Student: A helical glycine, with no side chain to offer, sits at the heart of this otherwise largely acidic site. The target is a YozE SAM-like domain-containing protein from Burkholderiaceae.

Target sequence: MKILLDLGDLDTIADDDEVLSIIRNVVSNSHELESGELLYIASVTAEVVESTSSTKPARSFLTWIKQQAKRDDPVGDLARDVRRDGNAPSGRVSKTGWLGYLRASNASSGAVAAFREAWDEFAAQLE

Starting nanobody: QVQLVESGGGLVQAGGSLRLSCAASGRISSSYIFGWYRQAPGKQRELVAAITGKGYADYGDFVKGRFTISRGNAKNTVYLQMNSLSVEDTAVYYCAAWNPFGSGGGYSGVDYYDYWGQGTQVTVSS

Modelled complex:
């Protein structure tokens, strides 16, 4: 059985990744049916069907940088790497937190230079 | 075809300064990063500094504030100002333009480099 949920339009300041994470966590619980049988939800996929948050400033670097993947410049190249990285920091992580993650991931100085450029653009759009 | 041409290398006394220049003979995509690498005899090539098209930079740990990478916005030229030079800085210095994210290697920058200069020798005498 496959079930599709339509939550309608969400009026929130949270970015898409934060909302999707919450939805996955809520749905992943096991439940007891009236028969006494346990319903276990083995897998959950969630995606945004039509995002109105694309018109709002991204509040996390992760969300902002993923929106840059079509750029033909160092920020775009970083964006494509971040999209492929399932371990990238989520939520409102500081510049220093992101730098620490990149260094732990063996980022080159070229990648760090691109990140500094990307961070300044991200920070500017919050103003 | 794009070529990178280094200049400014030479012999200098310890404690002295040199300024390296790198000029591209054509247009390089905005997705590329310019940088300087060096290779001393018997050692692996190591990153000295990298700079994006908008002037954001990062440096190898050994630089410790002694070198500054910059670019000329009116020309496709990148500079490396090298101060407080010591004998350990003796190496061939290479200008490069590369896309550190264009391979399947993630953030590491062990990817193919698209353009390299022929190198310029820097020799620091004691």
């Amino acid at each position: 059985m496959k079930i599709l949920l339509d939550l309608g339009d969400l009026d929130t300041i949270a970015d898409d990744d934060e909302v999707l994470s919450i939805i996955r966590n809520v749905v992943s619980n096991s439940h007891e049916l009236e028969s006494g049988e346990l319903l276990y939800i083995a897998s959950v996929t969630a995606e945004v069907v039509e995002s109105t948050s694309s018109t709002k400033p991204a509040r996390s670097f992760l969300t902002w940088i993923k929106q840059q993947a079509k750029r033909d410049d160092p920020v775009g190249d970083l964006a494509r790497d971040v999209r492929r990285d399932g371990n990238a920091p989520s939520g409102r992580v500081s510049k220093t937190g992101w730098l620490g993650y990149l260094r732990a991931s063996n980022a080159s100085s070229g990648a760090v230079a691109a990140f500094r450029e990307a961070w300044d653009e991200f920070a500017a759009q919050l103003e | 075809q794009v070529q990178l041409v280094e200049s400014g290398g030479g012999l200098v006394q310890a404690g002295g300064s040199l300024r390296l220049s790198c000029a591209a003979s054509g247009r390089i995509s905005s997705s590329y990063i310019f940088g300087w690498y060096r290779q001393a005899p018997g050692k692996q090539r190591e990153l000295v500094a990298a700079i994006t098209g908008k002037g954001y930079a990062d440096y190898g740990d050994f630089v410790k504030g002694r070198f500054t990478i910059s670019r000329g916005n009116a020309k496709n030229t990148v500079y490396l100002q090298m101060n407080s030079l010591s004998v350990e800085d003796t190496a061939v210095y290479y200008c490069a333009a590369w896309n550190p994210f264009g391979s399947g290697g993630g953030y590491s920058g062990v990817d193919y480099y698209d353009y390299w200069g022929q190198g310029t020798q820097v020799t620091v005498s004691s």

How should I read the comparisons?

Tutor: Every structure and every change in binding here is computed, not measured. Each variant is compared with the parent, meaning the best design so far. Numbering runs sequentially along each chain, with no antibody scheme.

Student: The binder's Tyr107, in CDR3, lies against the target's Leu78, Asp81, Val82, Asp85, Leu102, Ser105 and Ala107. It hydrogen-bonds to Asp85 and pairs backbones with target Ser108. What does Tyr107 to Asn do?

Tutor: The predicted effect is negative, and the variant cannot be placed reliably on the target. In this parent, the loop probably depends on the broad surface that the ring covers.

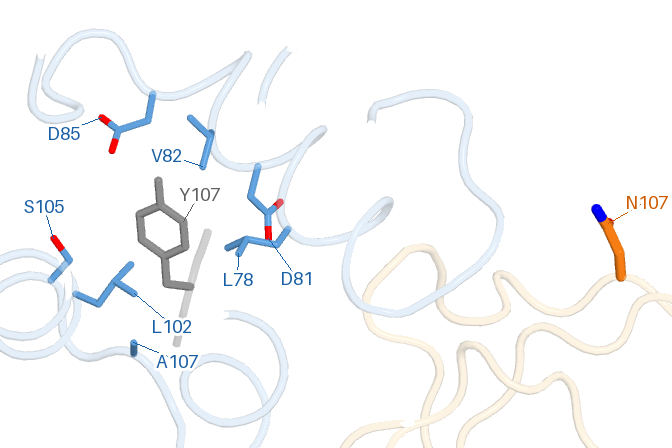
Tyr107 to Asn near target Leu78, Asp81, Asp85 and Leu102, with the old side chain gray, the new one orange and target residues blue. Throughout, dashed lines are the polar contacts of just the one model drawn; the text follows the consensus of the predictions, so the two can differ.

Student: The binder's Phe101, also in CDR3, nestles among target Asp77, Leu78, Asp81, Ala111 and Ala114. How about Phe101 to Tyr?

Tutor: That swap is predicted to impair binding. No dependable structure emerges, but the added hydroxyl may be hard to accommodate beside leucine and alanine side chains.

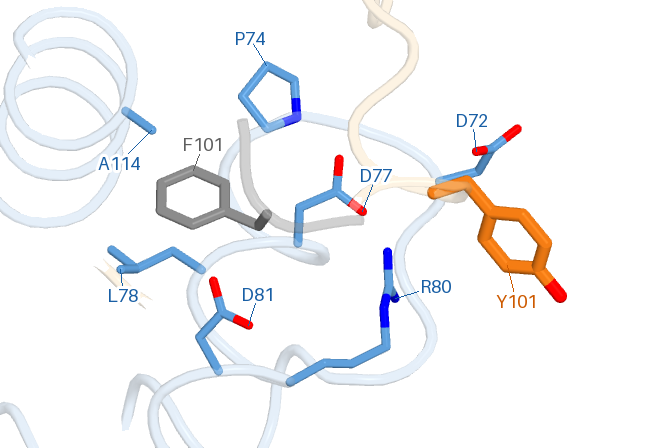
Phe101 to Tyr, overlaid on the parent's pose near target Asp77, Leu78, Asp81 and Ala114.

Student: In CDR2, Lys54 touches target Glu117 and forms a salt bridge with Glu121, but sits near the like-charged Arg71. What happens with Lys54 to Asn?

Tutor: The effect is predicted to be negative, with the binder's placement uncertain. The attraction to the glutamates likely outweighs any repulsion from Arg71.

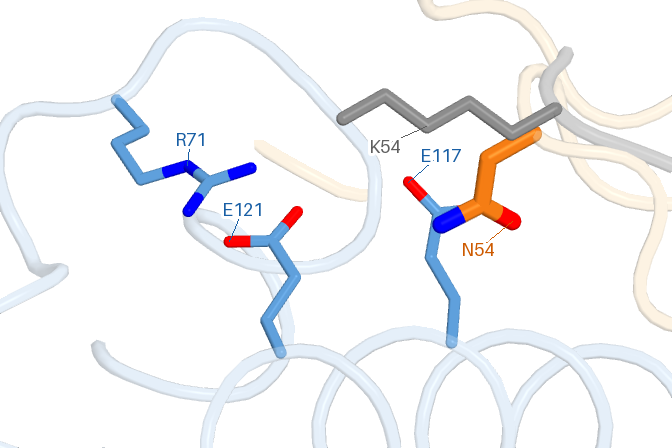
Lys54 to Asn, overlaid on the parent's pose near target Arg71, Glu117 and Glu121.

Student: Asp58 in CDR2 contacts target Ser109, Val112 and Ala113, with a hydrogen bond to Ser109 and a salt bridge to Arg116. And Asp58 to Ile?

Tutor: It is predicted to impair binding, and its new contacts are unresolved. Isoleucine might suit the valine and alanine, but its side chain can make neither polar interaction.

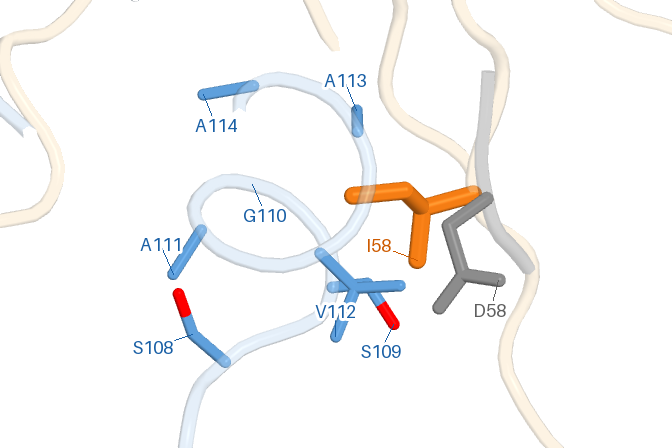
Asp58 to Ile, overlaid on the parent's pose near target Ser109, Val112 and Ala113.

Student: Its neighbour in the binder, Ala57, only grazes target Ala113 and Arg116. What about Ala57 to Val?

Tutor: The predicted effect is negative, and no reliable arrangement appears. Such faint starting contacts don't explain the result, though a branched side chain might disturb this part of CDR2.

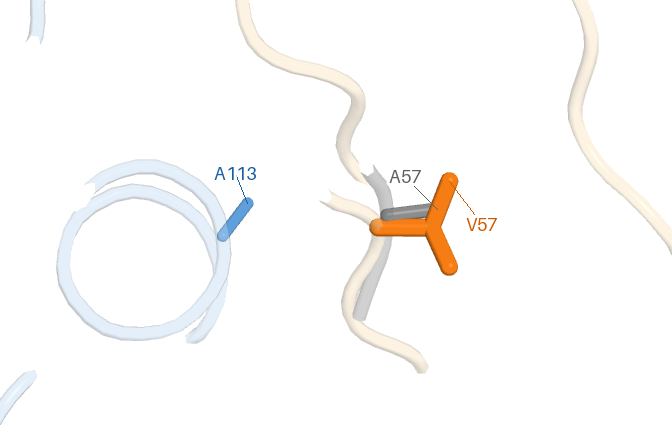
Ala57 to Val, overlaid on the parent's pose beside target Ala113.

Student: Ser31 in CDR1 rests against target Asp73. How does Ser31 to Leu fare?

Tutor: Leucine is predicted to impair binding. The complex is too uncertain to inspect, but a larger, oily group is plausibly a poor neighbour for a carboxylate.

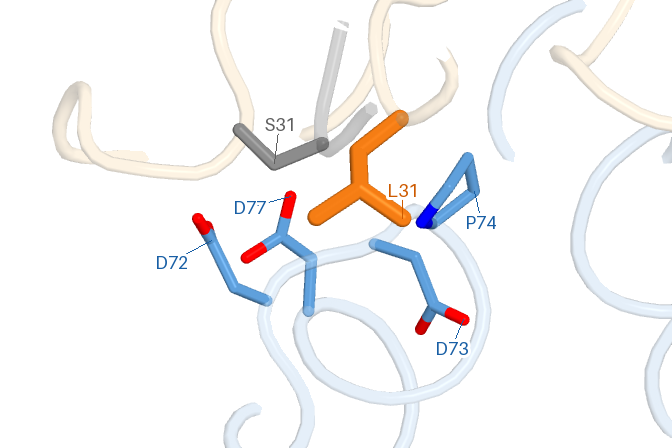
Ser31 to Leu, overlaid on the parent's pose near target Asp72, Asp73, Pro74 and Asp77.

Student: Pro100 in CDR3 sits against that helical glycine, the target's Gly110. What does Pro100 to Arg do?

Tutor: The predicted effect is strongly positive, and this variant becomes the parent. Arg100 lies against target Asp77. No salt bridge appears, but a positive charge probably suits this acidic surface, and removing proline may also free the loop's backbone.

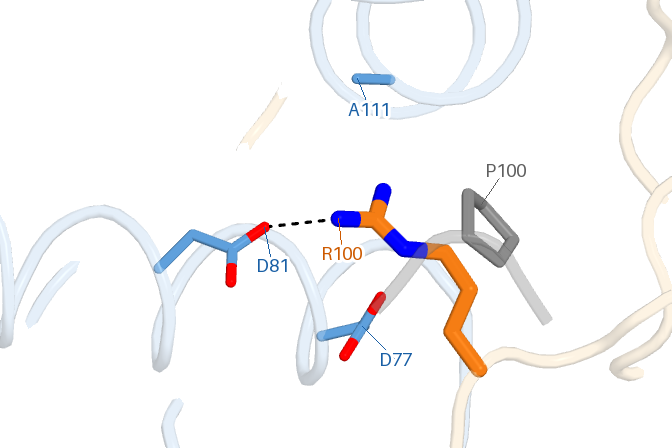
Pro100 to Arg, with target Asp77, Asp81 and Ala111.

Student: With Arg100 in place, binder Tyr107 still covers the same patch and bonds to target Asp85 and Ser108. What does Tyr107 to Asn do here?

Tutor: The predicted effect is about neutral, so the parent keeps tyrosine. The binder shifts, and Asn107 merely brushes target Asp81 and Arg84. The backbones of binder Gly102 and Ser103 gain hydrogen bonds to target Ser108 and Asp81 respectively, while binder Asp58 loses touch with target Ala113. The new bonds may offset the missing ring.

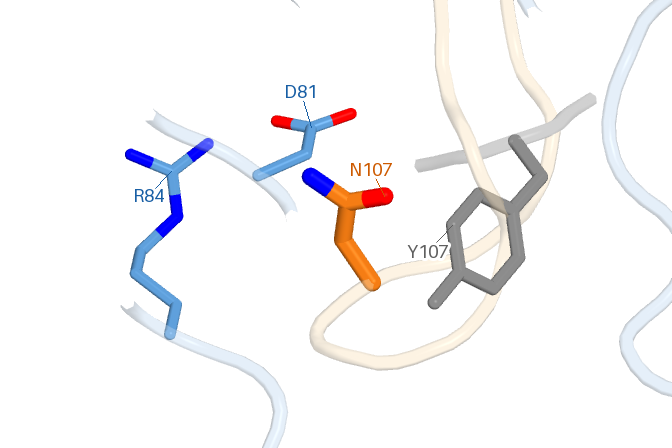
Tyr107 to Asn in the Arg100 background, with target Asp81 and Arg84.

Student: Tyr56 in CDR2 lies along target Arg116, Glu117 and Asp120, and hydrogen-bonds to Asp120. What about Tyr56 to Arg?

Tutor: That is predicted to impair binding severely, leaving no trustworthy model of the complex. Despite the nearby acids, positive charge apparently cannot replace a flat ring with a well-placed hydroxyl.

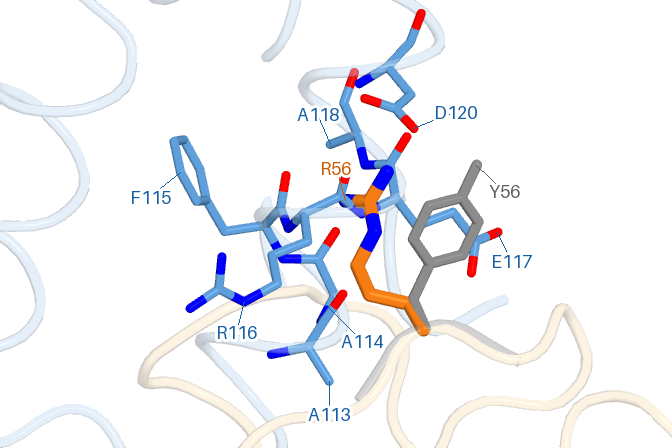
Tyr56 to Arg, overlaid on the parent's pose near target Arg116, Glu117 and Asp120.

Student: In this parent, binder Asp58 forms salt bridges with target Arg103 and Arg116, bonds to Ser109, and touches Val112 and Ala113. How about Asp58 to Glu?

Tutor: The predicted effect is strongly negative, and the binding geometry is uncertain. Since the charge is unchanged, the extra methylene probably carries the carboxylate out of position.

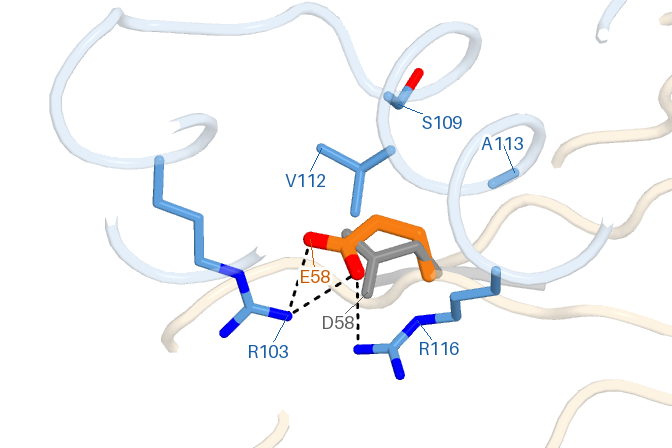
Asp58 to Glu, with target Arg103, Ser109, Val112, Ala113 and Arg116.

Student: Thr52 in CDR2 touches target Ala113 and hydrogen-bonds to Glu117. What follows from Thr52 to Phe?

Tutor: It is predicted to impair binding greatly, with no clear placement for the binder. The hydroxyl is gone, and the ring is likely too bulky so close to the helix.

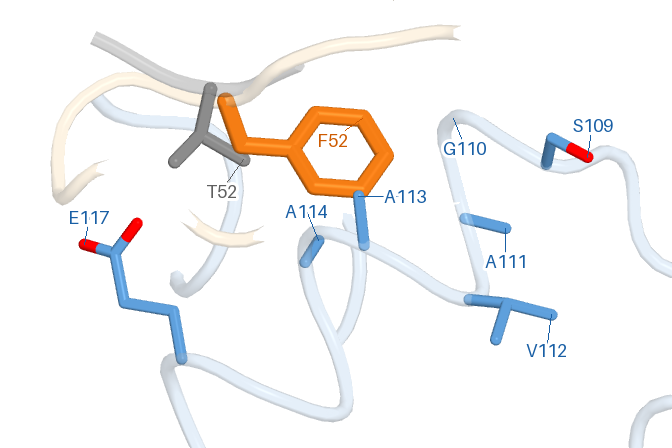
Thr52 to Phe, overlaid on the parent's pose near target Gly110, Ala113 and Glu117.

Student: The binder's Gly105, in CDR3, makes only glancing contact with target Asp81. And Gly105 to Arg?

Tutor: Predicted binding is essentially unchanged, so the swap is not kept. Arg105 finds no lasting partner, although binder Tyr107 picks up a contact with target Tyr101. Added charge seems to do little from this position.

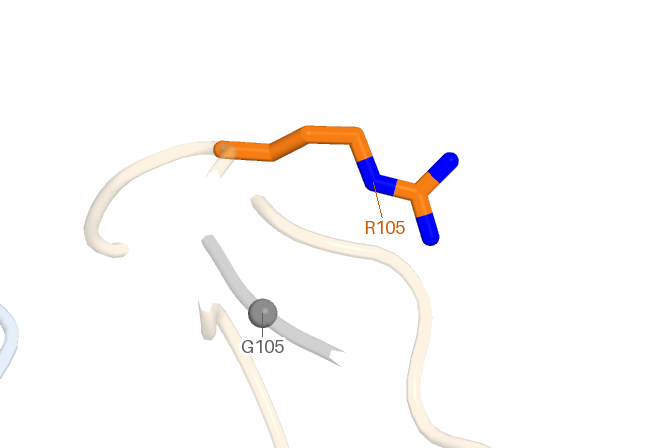
Gly105 to Arg, with no target residue close enough to be drawn.

Student: Asn99 in CDR3 has no consistent contact with the target. What does Asn99 to Arg do?

Tutor: It is predicted to improve binding, and joins Arg100 in the new parent. Arg99 lightly touches target Asp72 and Asp77, and binder Tyr107 again reaches target Tyr101. That latter contact also appears in the neutral Arg105 variant, so attraction to the aspartates is the likelier explanation.

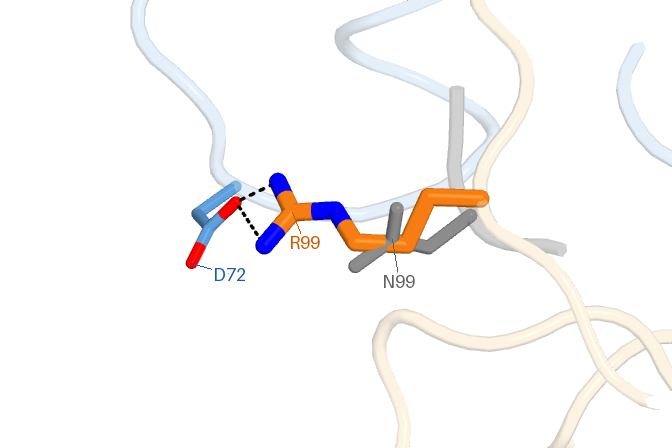
Asn99 to Arg, with target Asp72.

Student: Binder Tyr107 now touches target Tyr101 as well as its earlier patch, and keeps its bonds to Asp85 and Ser108. What does Tyr107 to Asn do alongside both arginines?

Tutor: Here the predicted effect is positive, and the variant becomes the parent. The binder shifts, with Asn107 resting on target Asp81, making a backbone hydrogen bond to it, and bonding to Arg84. Binder Gly102 pairs backbones with target Ser108, while binder Thr52 and Phe101 gain contacts with target Pro74 and Gly110 respectively. In exchange, binder Asp58 loses target Ala113 and its bridge to Arg116, and binder Ser108 leaves target Asn106.

The same swap thus goes from negative to neutral to positive as the arginines accumulate. They plausibly support another loop arrangement, in which a small polar residue serves better than the ring.

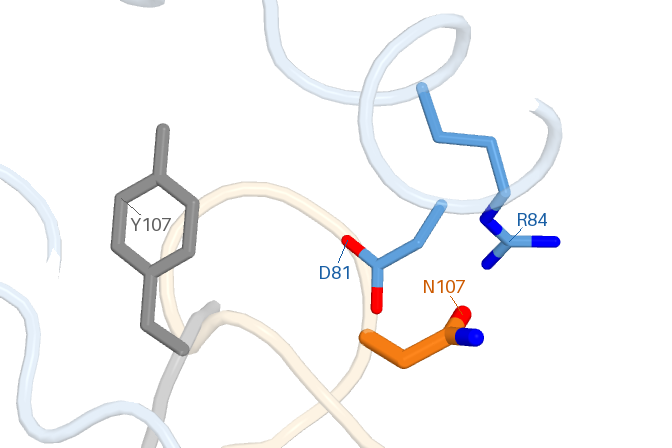
Tyr107 to Asn in the Arg99 and Arg100 background, with target Asp81 and Arg84.

Student: Binder Asp58 retains its bridge to target Arg103, its bond to Ser109 and its contact with Val112. What about Asp58 to Asn?

Tutor: A large negative effect is predicted. Asn58 touches target Val112 and Ala113, but the salt bridge and hydrogen bond disappear. Binder Ala50 also leaves target Ser109, although binder Asp111 gains a bond to that serine's backbone. Together with isoleucine and glutamate, this suggests that the position needs both negative charge and short reach.

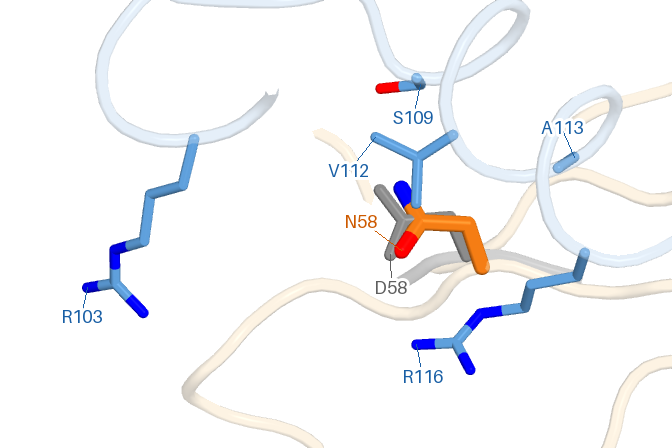
Asp58 to Asn, with target Arg103, Ser109, Val112, Ala113 and Arg116.

Student: Binder Tyr56 still lies along target Arg116, Glu117 and Asp120, bonding to Asp120. How does Tyr56 to Leu fare?

Tutor: The swap is predicted to impair binding sharply, and no dependable contacts can be read. Neither leucine nor arginine stands in for tyrosine, which points to the ring, its hydroxyl or both.

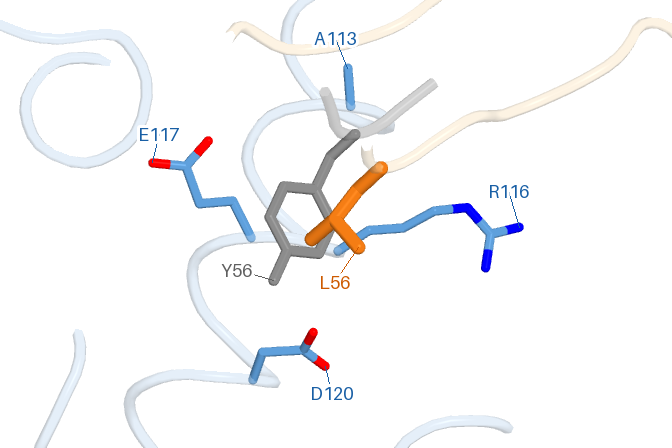
Tyr56 to Leu, with target Ala113, Arg116, Glu117 and Asp120.

Student: Which design comes out best overall?

Tutor: The one combining Asn99 to Arg, Pro100 to Arg and Tyr107 to Asn. Its predicted binding is far better than the starting nanobody's, and its interface is modelled with confidence.

Final sequence: QVQLVESGGGLVQAGGSLRLSCAASGRISSSYIFGWYRQAPGKQRELVAAITGKGYADYGDFVKGRFTISRGNAKNTVYLQMNSLSVEDTAVYYCAAWRRFGSGGGNSGVDYYDYWGQGTQVTVSS

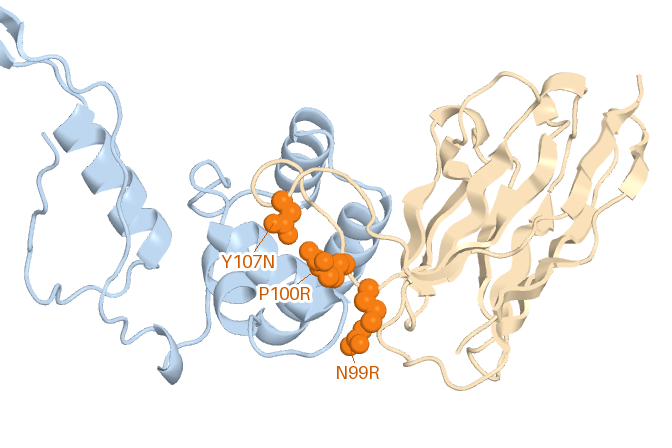
The whole final complex, with the target pale blue, the binder pale orange and the side chains that differ from the start as orange spheres.

Student: So what does this target want from a binder?

Tutor: In CDR2, the predictions favor a closely fitted set of side chains. Small, polar Thr52 bonds to target Glu117, positive Lys54 pairs with target Glu121, aromatic Tyr56 reaches target Asp120, and short, acidic Asp58 meets target Arg103 and Ser109.

In CDR3, they favor Phe101 against the nonpolar patch around target Pro74, Leu78, Gly110 and Ala114, with arginines at binder positions 99 and 100 near the acidic surface. In the final design Arg99 forms a salt bridge with target Asp72, while Arg100 is not among the main contacts and may act indirectly. With both arginines present, asparagine is favored at binder position 107, facing target Asp81 and Arg84. With neither, tyrosine is preferred.

The predictions argue against extra nonpolar bulk at binder positions 31, 52 and 57, a hydroxyl on Phe101, losing the charge of Lys54, and replacing Tyr56 or Asp58, even with a close relative of aspartate. They reward positive charge only in particular places, however acidic the site is overall.